A nanobody against UPF0311 protein HOW73_15465

A phenylalanine sits on one strand of the bacterial UPF0311 protein HOW73_15465, where both CDR2 and CDR3 of the starting nanobody reach it. Around it lie aliphatic side chains, charged residues and short loops.

Target: MQTRPLMTLQLRTAPTQETGEGPHGKQVTFPITGGTFEGQRLRGEVLPGGNDWTVKRADGVLELDLRITLKTDDGALIHMTFEGIRDDDAENGPYFRTLPRFETADPKYAFLNRLLAVGSGEIRAGSPVHEIEELL

Starting nanobody: EVQLVESGGGLVQPGGSLRLSCAASDYTYSINVWGWYRQAPGKGREFVAAIDVFDSTFYADSVKGRFTISRDNSKNTVYLQMNSLRAEDTAVYYCAAMLGLGSEFDYWGQGTQVTVSS

This is the structural model for those sequences.
């Protein structure tokens, strides 16, 4: 299966909201206050108001659930979500992968409505960077 | 406003150990990422280690296997256990706190001197 780069996503968050240990693990919400995305076909800023709802399961795997709005430099709005898994204890080294989805009414970016993507996360000084690739 | 105070620095022989501590004065905010940085004379500030809200740890290659970061939420404190110290570990060590992800560290301590010399 072949891929090509779509964008690099970096998120800024407010302080975490920790609800603690529940039946499904440790819940931590990351309120999104901003961020950037950059790629050859789109670039811009992340709007405030979204969240990443995370759960660290009893087996140590972190589940991610992000919902945000992107605003391109030329003013288009794009709804973006991903679900994902982060496993710092994976056998072949840390595993951090996401399944992003996009939706927009703007004709210039409507190609996003017709593709599937995968993301790879990397932690730099405690903060994640998401490299998102289009499945071809 | 969070104030960070480091302690535990000192003079140690090569192969020795030190444990650094950093306490935050204000527990109003949940600290998302604790970090340790260091700065040797005439050099830029260098990343050493970090620990996040999930207790995931991150290390510079130069210290992996020798340094261990940990935290104690009940004391609002982060630690850096430094073992097998070498002359090149000599630096002022700074702790740092990041309240939200994706920005620079918001708060920095005053630094504590670590000197590794025979």
């Amino acid at each position: 299966m072949q891929t090509r780069p779509l964008m690099t996503l970096q998120l800024r968050t407010a302080p975490t909201q920790e609800t603690g240990e529940g039946p499904h693990g440790k819940q931590v919400t990351f309120p999104i206050t901003g961020g950037t995305f950059e790629g050859q076909r789109l670039r811009g800023e992340v709007l405030p108001g979204g969240n990443d709802w995370t759960v660290k399961r009893a087996d140590g795997v972190l589940e991610l659930d992000l919902r945000i709005t992107l605003k391109t430099d030329d003013g288009a709005l794009i709804h973006m979500t991903f679900e994902g898994i982060r496993d710092d204890d994976a056998e072949n080294g840390p595993y951090f992968r996401t399944l992003p989805r996009f939706e927009t009414a703007d004709p210039k970016y409507a190609f996003l409505n017709r593709l599937l993507a995968v993301g790879s996360g990397e932690i730099r000084a405690g903060s994640p960077v998401h490299e998102i690739e289009e499945l071809l | 406003e969070v104030q960070l105070v480091e302690s535990g620095g000192g003079l140690v022989q090569p192969g020795g150990s030190l444990r650094l501590s950093c306490a935050a004065s204000d527990y109003t905010y949940s600290i998302n990422v604790w970090g340790w940085y260091r700065q040797a004379p005439g050099k830029g500030r260098e990343f050493v280690a970090a620990i996040d809200v999930f207790d995931s740890t991150f290390y510079a290659d130069s210290v992996k296997g020798r340094f261990t970061i940990s935290r104690d939420n009940s004391k609002n404190t982060v630690y850096l256990q430094m073992n097998s110290l070498r002359a090149e570990d000599t630096a002022v060590y700074y702790c740092a706190a990041m309240l939200g992800l994706g920005s620079e560290f918001d708060y920095w301590g005053q630094g504590t001197q670590v000197t590794v010399s025979s």

All structures and binding outcomes here are computed estimates, and none has been measured. Numbering runs sequentially along each chain, without an antibody scheme. Every swap is in the binder and is judged against the current lead, initially the starting nanobody.

Once S30A+F54E is made, the binder is predicted to grip more loosely, with no reliable pose. In CDR2, F54 lies against target V28, F30, K56 and L62, a largely greasy patch that probably suits glutamate poorly. Binder S30, in CDR1, only grazes the target.

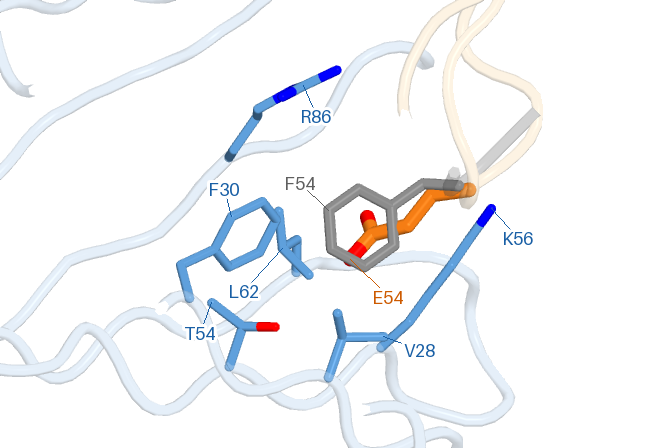
F54E laid onto the earlier pose near target V28, F30, K56 and L62, with the old side chain gray, the new one orange and target residues blue. Dashes in these pictures mark polar contacts in a single prediction; the text counts only contacts that most of the models share.

If F54L+L99Y is applied, predicted binding goes down and the pose is uncertain. Leucine keeps position 54 hydrophobic but may cover less of the patch than a ring. Tyrosine also adds bulk in CDR3, where L99 skims target A14, P15 and T16.

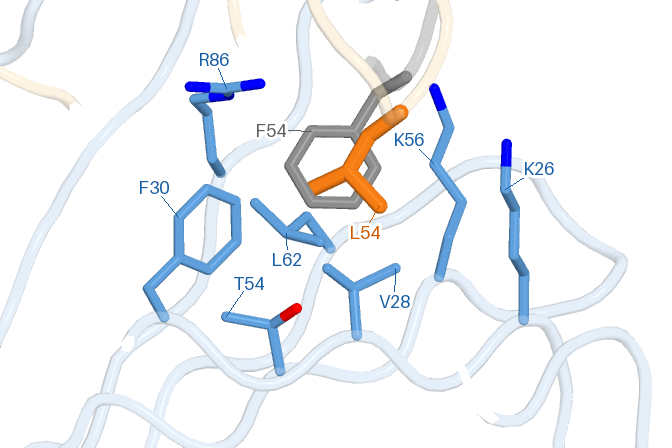
F54L beside target V28, F30, K56 and L62.

S56D+L99A appears detrimental to predicted binding, leaving no dependable pose. Binder S56, in CDR2, hydrogen-bonds to target R86 and D88. Aspartate could suit the arginine yet repel D88, though the shortened residue 99 may also contribute.

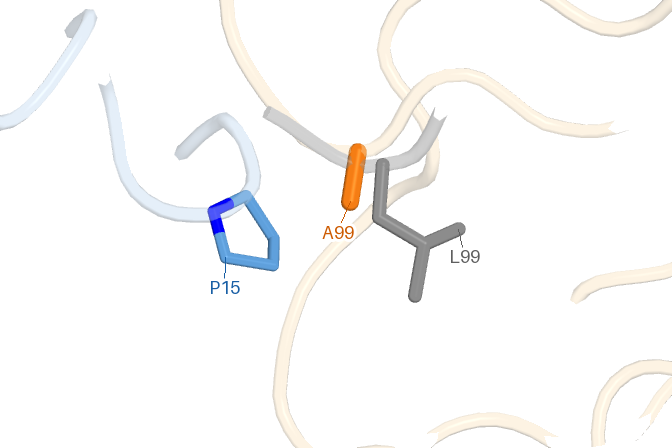
L99A beside target P15.

The modeled complex suggests that N32I+D52E+L101F loosens binding, and its geometry is doubtful. Binder D52 forms a salt bridge with target R86, while L101 rests on T13, F30 and P128. Larger side chains might disturb either fit, and the CDR1 swap clouds the cause further.

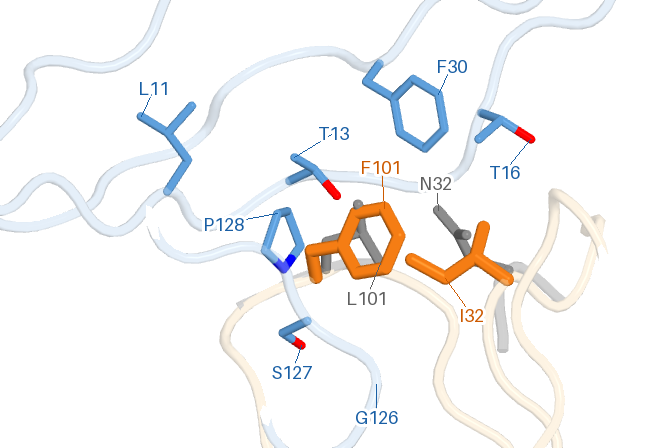
L101F and N32I among target T13, T16, F30 and P128.

For N32A+G102S, the computed result is a large gain over the current lead. Serine keeps the backbone hydrogen bond to target S127 and adds packing on R12, while binder M98 settles against S127. A32 brushes only T16, where asparagine also brushed T13 and F30. A better seated CDR3 is plausible, although neither swap is isolated. This candidate becomes the current lead.

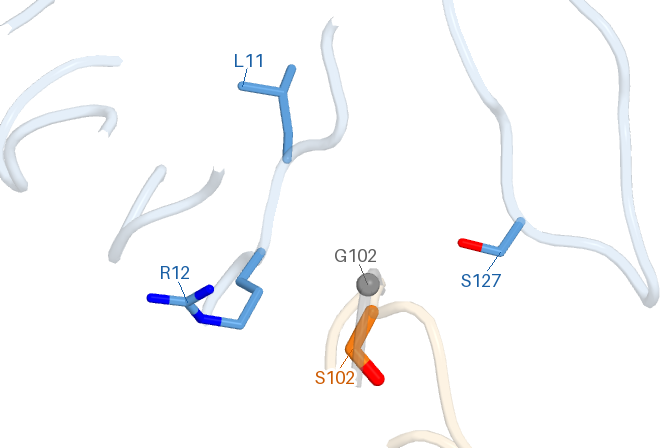
G102S beside target L11, R12 and S127.

For the F58L+G100P+S103R variant, predicted affinity declines sharply, without a trustworthy pose. The lead's F58, in CDR2, covers target I123 and G126. Leucine may cover less, proline may distort CDR3, and arginine brings positive charge toward target R12.

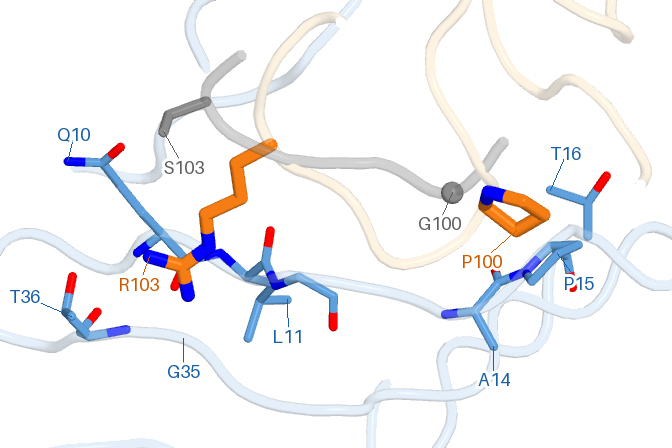
G100P and S103R laid onto the earlier pose near target Q10, R12, A14 and P15.

Once M98Q+L99G is made, the binder is expected to hold far more loosely, and its placement is unclear. Glutamine replaces the methionine lying against target S127, and glycine may leave CDR3 too flexible.

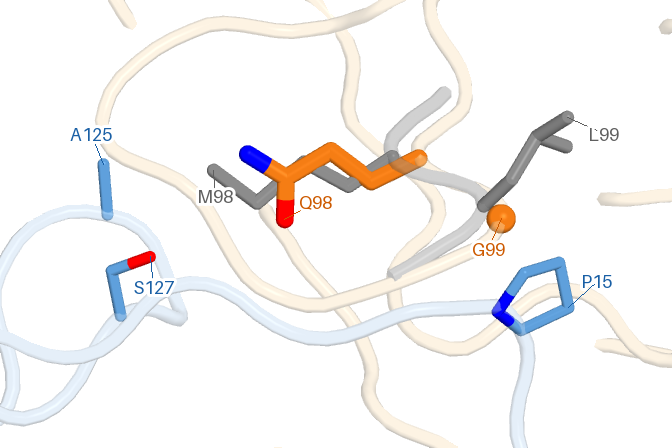
L99G and M98Q near target P15, A125 and S127.

If F58G+L101G is applied, predicted binding drops steeply and no convincing pose emerges. The side chains resting on target I123 and G126 and on T13, F30 and P128 are both removed, so lost hydrophobic packing is the likely cause.

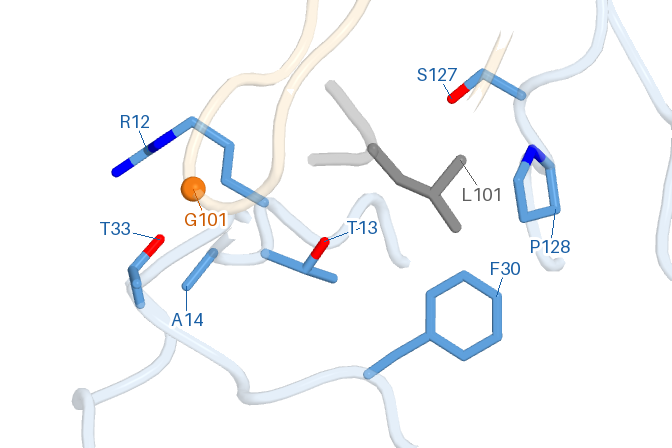
L101G laid onto the earlier pose near target T13, F30 and P128.

M98F+L99W appears strongly detrimental in the prediction, with an unresolved pose. The lead's M98 meets target S127 and its L99 just reaches the A14 to T16 loop. Large neighboring rings may not fit there.

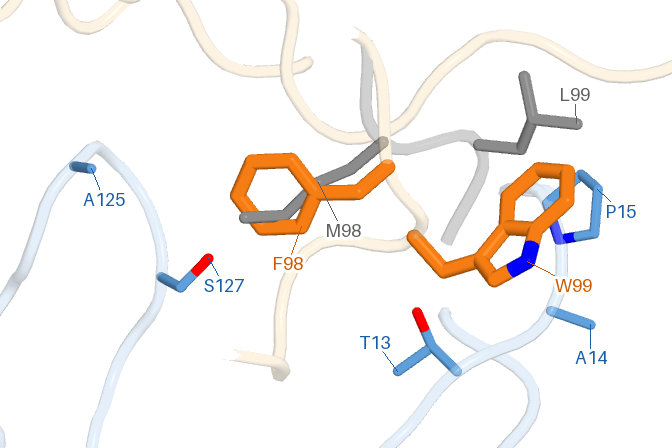
L99W and M98F near target A14, P15, A125 and S127.

The model suggests that L99N+L101V+F105Y leaves binding about unchanged. In CDR3, Y105 packs on target A125 and hydrogen-bonds to its backbone, where phenylalanine hardly reached. V101 keeps its backbone bonds to T13 but trades packing there for S127, which binder M98 leaves. N99 stays peripheral. Gains and losses may cancel, and the current lead stays.

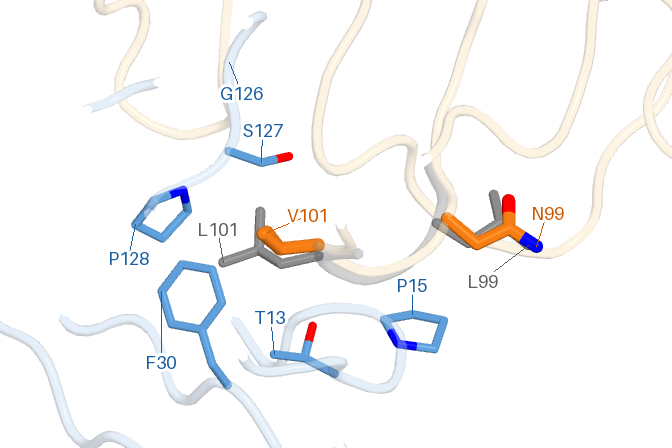
L101V and L99N near target T13, P15, F30 and P128.

For F54L+L101F, the predicted result is a heavy loss, with no settled pose. Both binder positions rest on target F30 in the lead. Moving the ring from one to the other keeps the overall composition, which suggests that shape matters beyond hydrophobicity.

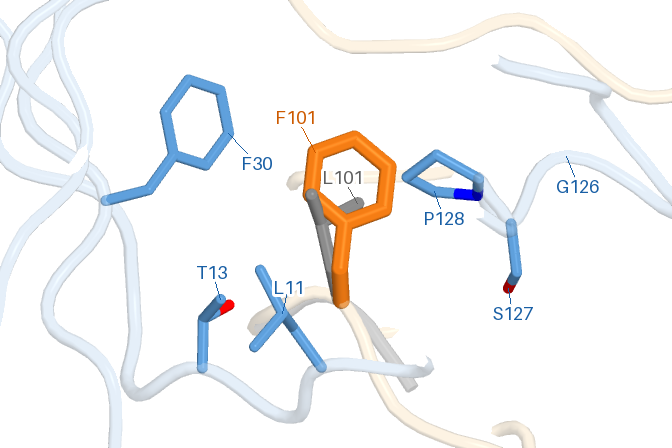
L101F among target T13, F30 and P128.

For the F58A+S103K variant, computed affinity falls a long way and the pose is unreliable. Alanine strips the ring from target I123 and G126, and lysine adds positive charge near Q10 and R12. Either could be responsible.

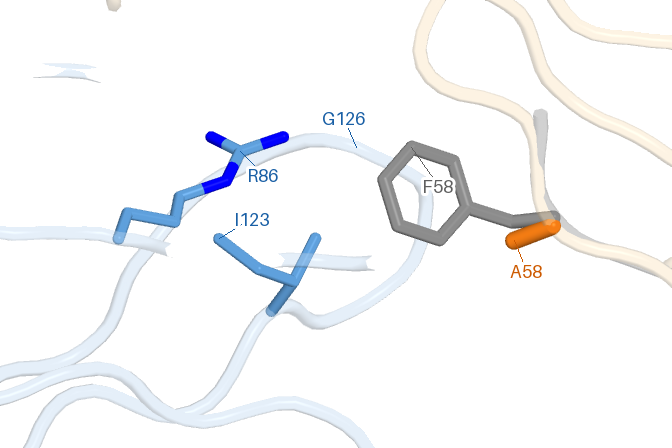
F58A laid onto the earlier pose near target R86, I123 and G126.

Once L99N+S103P+F105Y is made, the binder is predicted to grip more tightly. Y105 again bonds to the target's A125 backbone, and N99 makes only glancing contact. P103 packs on target Q10 and R12, where serine merely grazed Q10, and binder S102 gains a hydrogen bond to R12. Proline may steady the loop, but this candidate also differs from the earlier L99N+L101V+F105Y by keeping L101, so the credit is uncertain. It becomes the current lead.

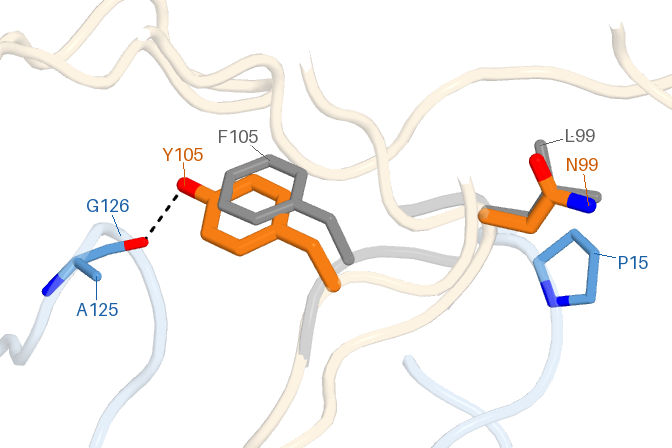
L99N and F105Y near target P15, A125 and G126.

If S56D+L101I+S102V is applied, predicted binding goes down sharply. Binder D56 forms salt bridges with target K56 and R86 but sits close to the negative D88. I101 keeps leucine's contacts and adds S127, while V102 cannot hydrogen-bond to R12 as serine does. Binder F54 loses its backbone bond to target K56, and M98 leaves S127. The new salt bridges apparently fail to compensate.

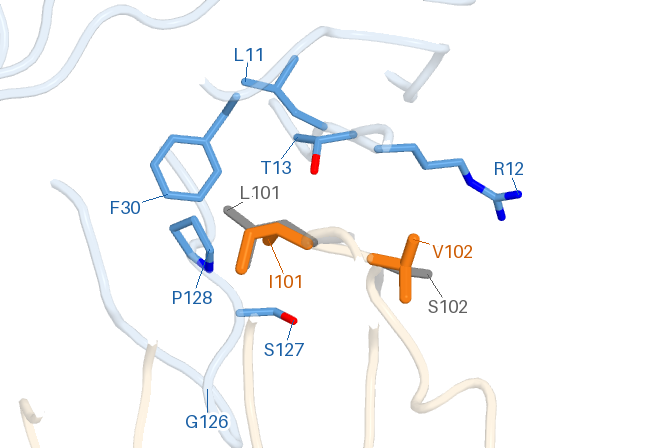
L101I and S102V near target R12, T13, F30 and S127.

S56V+S102N appears very harmful to modeled binding. Valine only packs on target D88, giving up serine's hydrogen bonds to it and R86. N102 bonds to the target's T13 backbone instead of R12. Binder N99 gains a backbone pairing with T16, but L101 loses its own pairing and packing with T13, and M98 leaves S127. CDR3 seems to have shifted unfavorably.

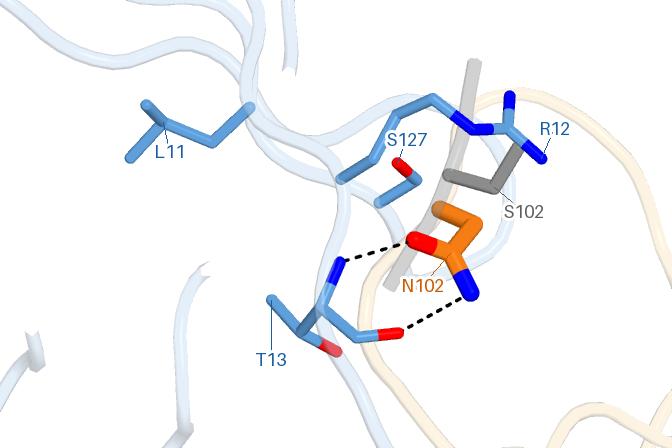
S102N beside target R12, T13 and S127.

The modeled complex suggests that L101F+S102L greatly loosens binding. F101 retains the backbone bonds to target T13 and the packing on F30 and P128, but no longer packs on T13. L102 touches R12 without hydrogen-bonding to it, and binder M98 loses S127. Bulkier hydrophobes seem a poor trade here.

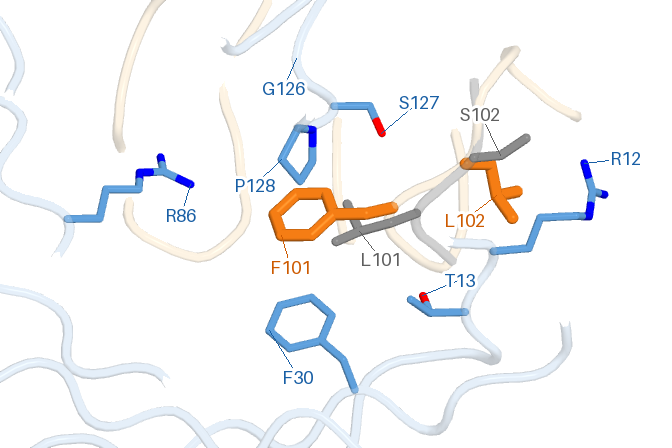
L101F and S102L near target R12, T13, F30 and P128.

For I31P+L101I, the computed result is a gain over the current lead. I101 keeps the same contacts with target T13, F30 and P128, position 31 in CDR1 has no lasting contact either way, and binder F58 slips off G126. The contacts do not explain the gain, though proline might stiffen CDR1. This candidate becomes the current lead.

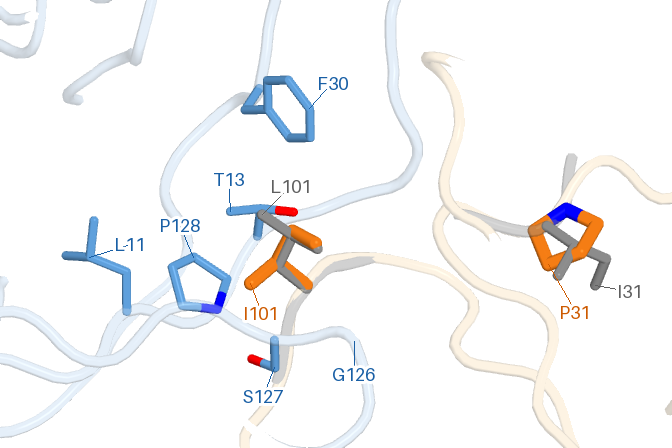
L101I and I31P, shown with target T13, F30 and P128.

For the V53D+S102W+Y105I variant, predicted affinity declines steeply, with no credible pose. In CDR2, V53 bonds through its backbone to target K26, and aspartate there would approach the negative E18. Tryptophan and isoleucine also discard the hydroxyls that bond to target R12 and A125.

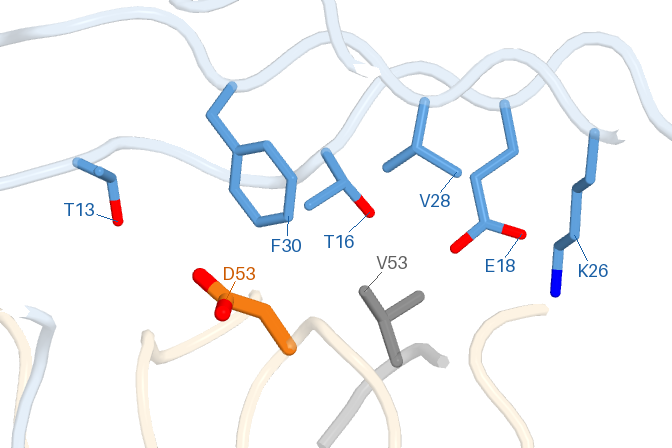
V53D near target E18, K26, V28 and F30.

The best design carries I31P+N32A+L99N+L101I+G102S+S103P+F105Y. It is predicted to bind far better than the start, with a confidently modeled interface.

Final nanobody: EVQLVESGGGLVQPGGSLRLSCAASDYTYSPAVWGWYRQAPGKGREFVAAIDVFDSTFYADSVKGRFTISRDNSKNTVYLQMNSLRAEDTAVYYCAAMNGISPEYDYWGQGTQVTVSS

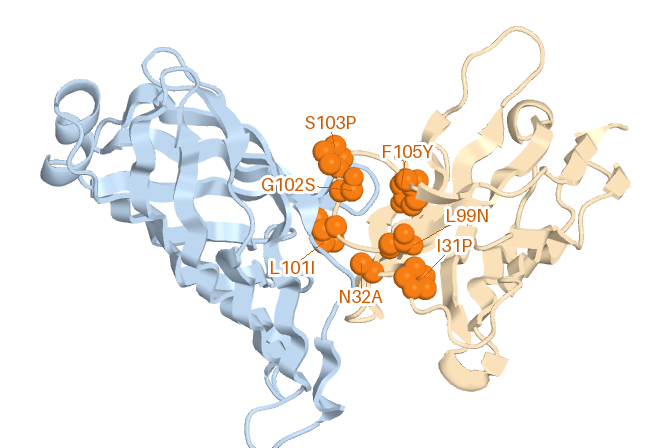
The final complex, with the target pale blue, the binder pale orange and side chains that differ from the start as orange spheres.

The predictions favor a binder that holds target F30 from both loops, although swaps always come in groups and single preferences remain inferences. Binder position 54 favors phenylalanine over the V28, F30, K56 and L62 patch. Position 101 favors isoleucine or leucine against T13, F30 and P128, with its backbone paired to T13. Binder F58 covers target I123, while V33 and framework F47 rest on G126 and A125.

Around that core, the models favor binder D52 against target R86, and a small hydroxyl at binder 56 spanning R86 and D88. In CDR3 they favor methionine at 98 on target S127, serine at 102 bonding to R12 and S127, proline at 103 on Q10 and R12, and tyrosine at 105 reaching the A125 backbone.

The predictions argue against losing the rings at binder positions 54 and 58, placing phenylalanine or glycine at 101, or replacing the serines at 56 and 102 with larger residues. Candidates with aromatic bulk at 98 or 99, acids at 53 or 56, or positive charge at 103 also fare poorly in the models.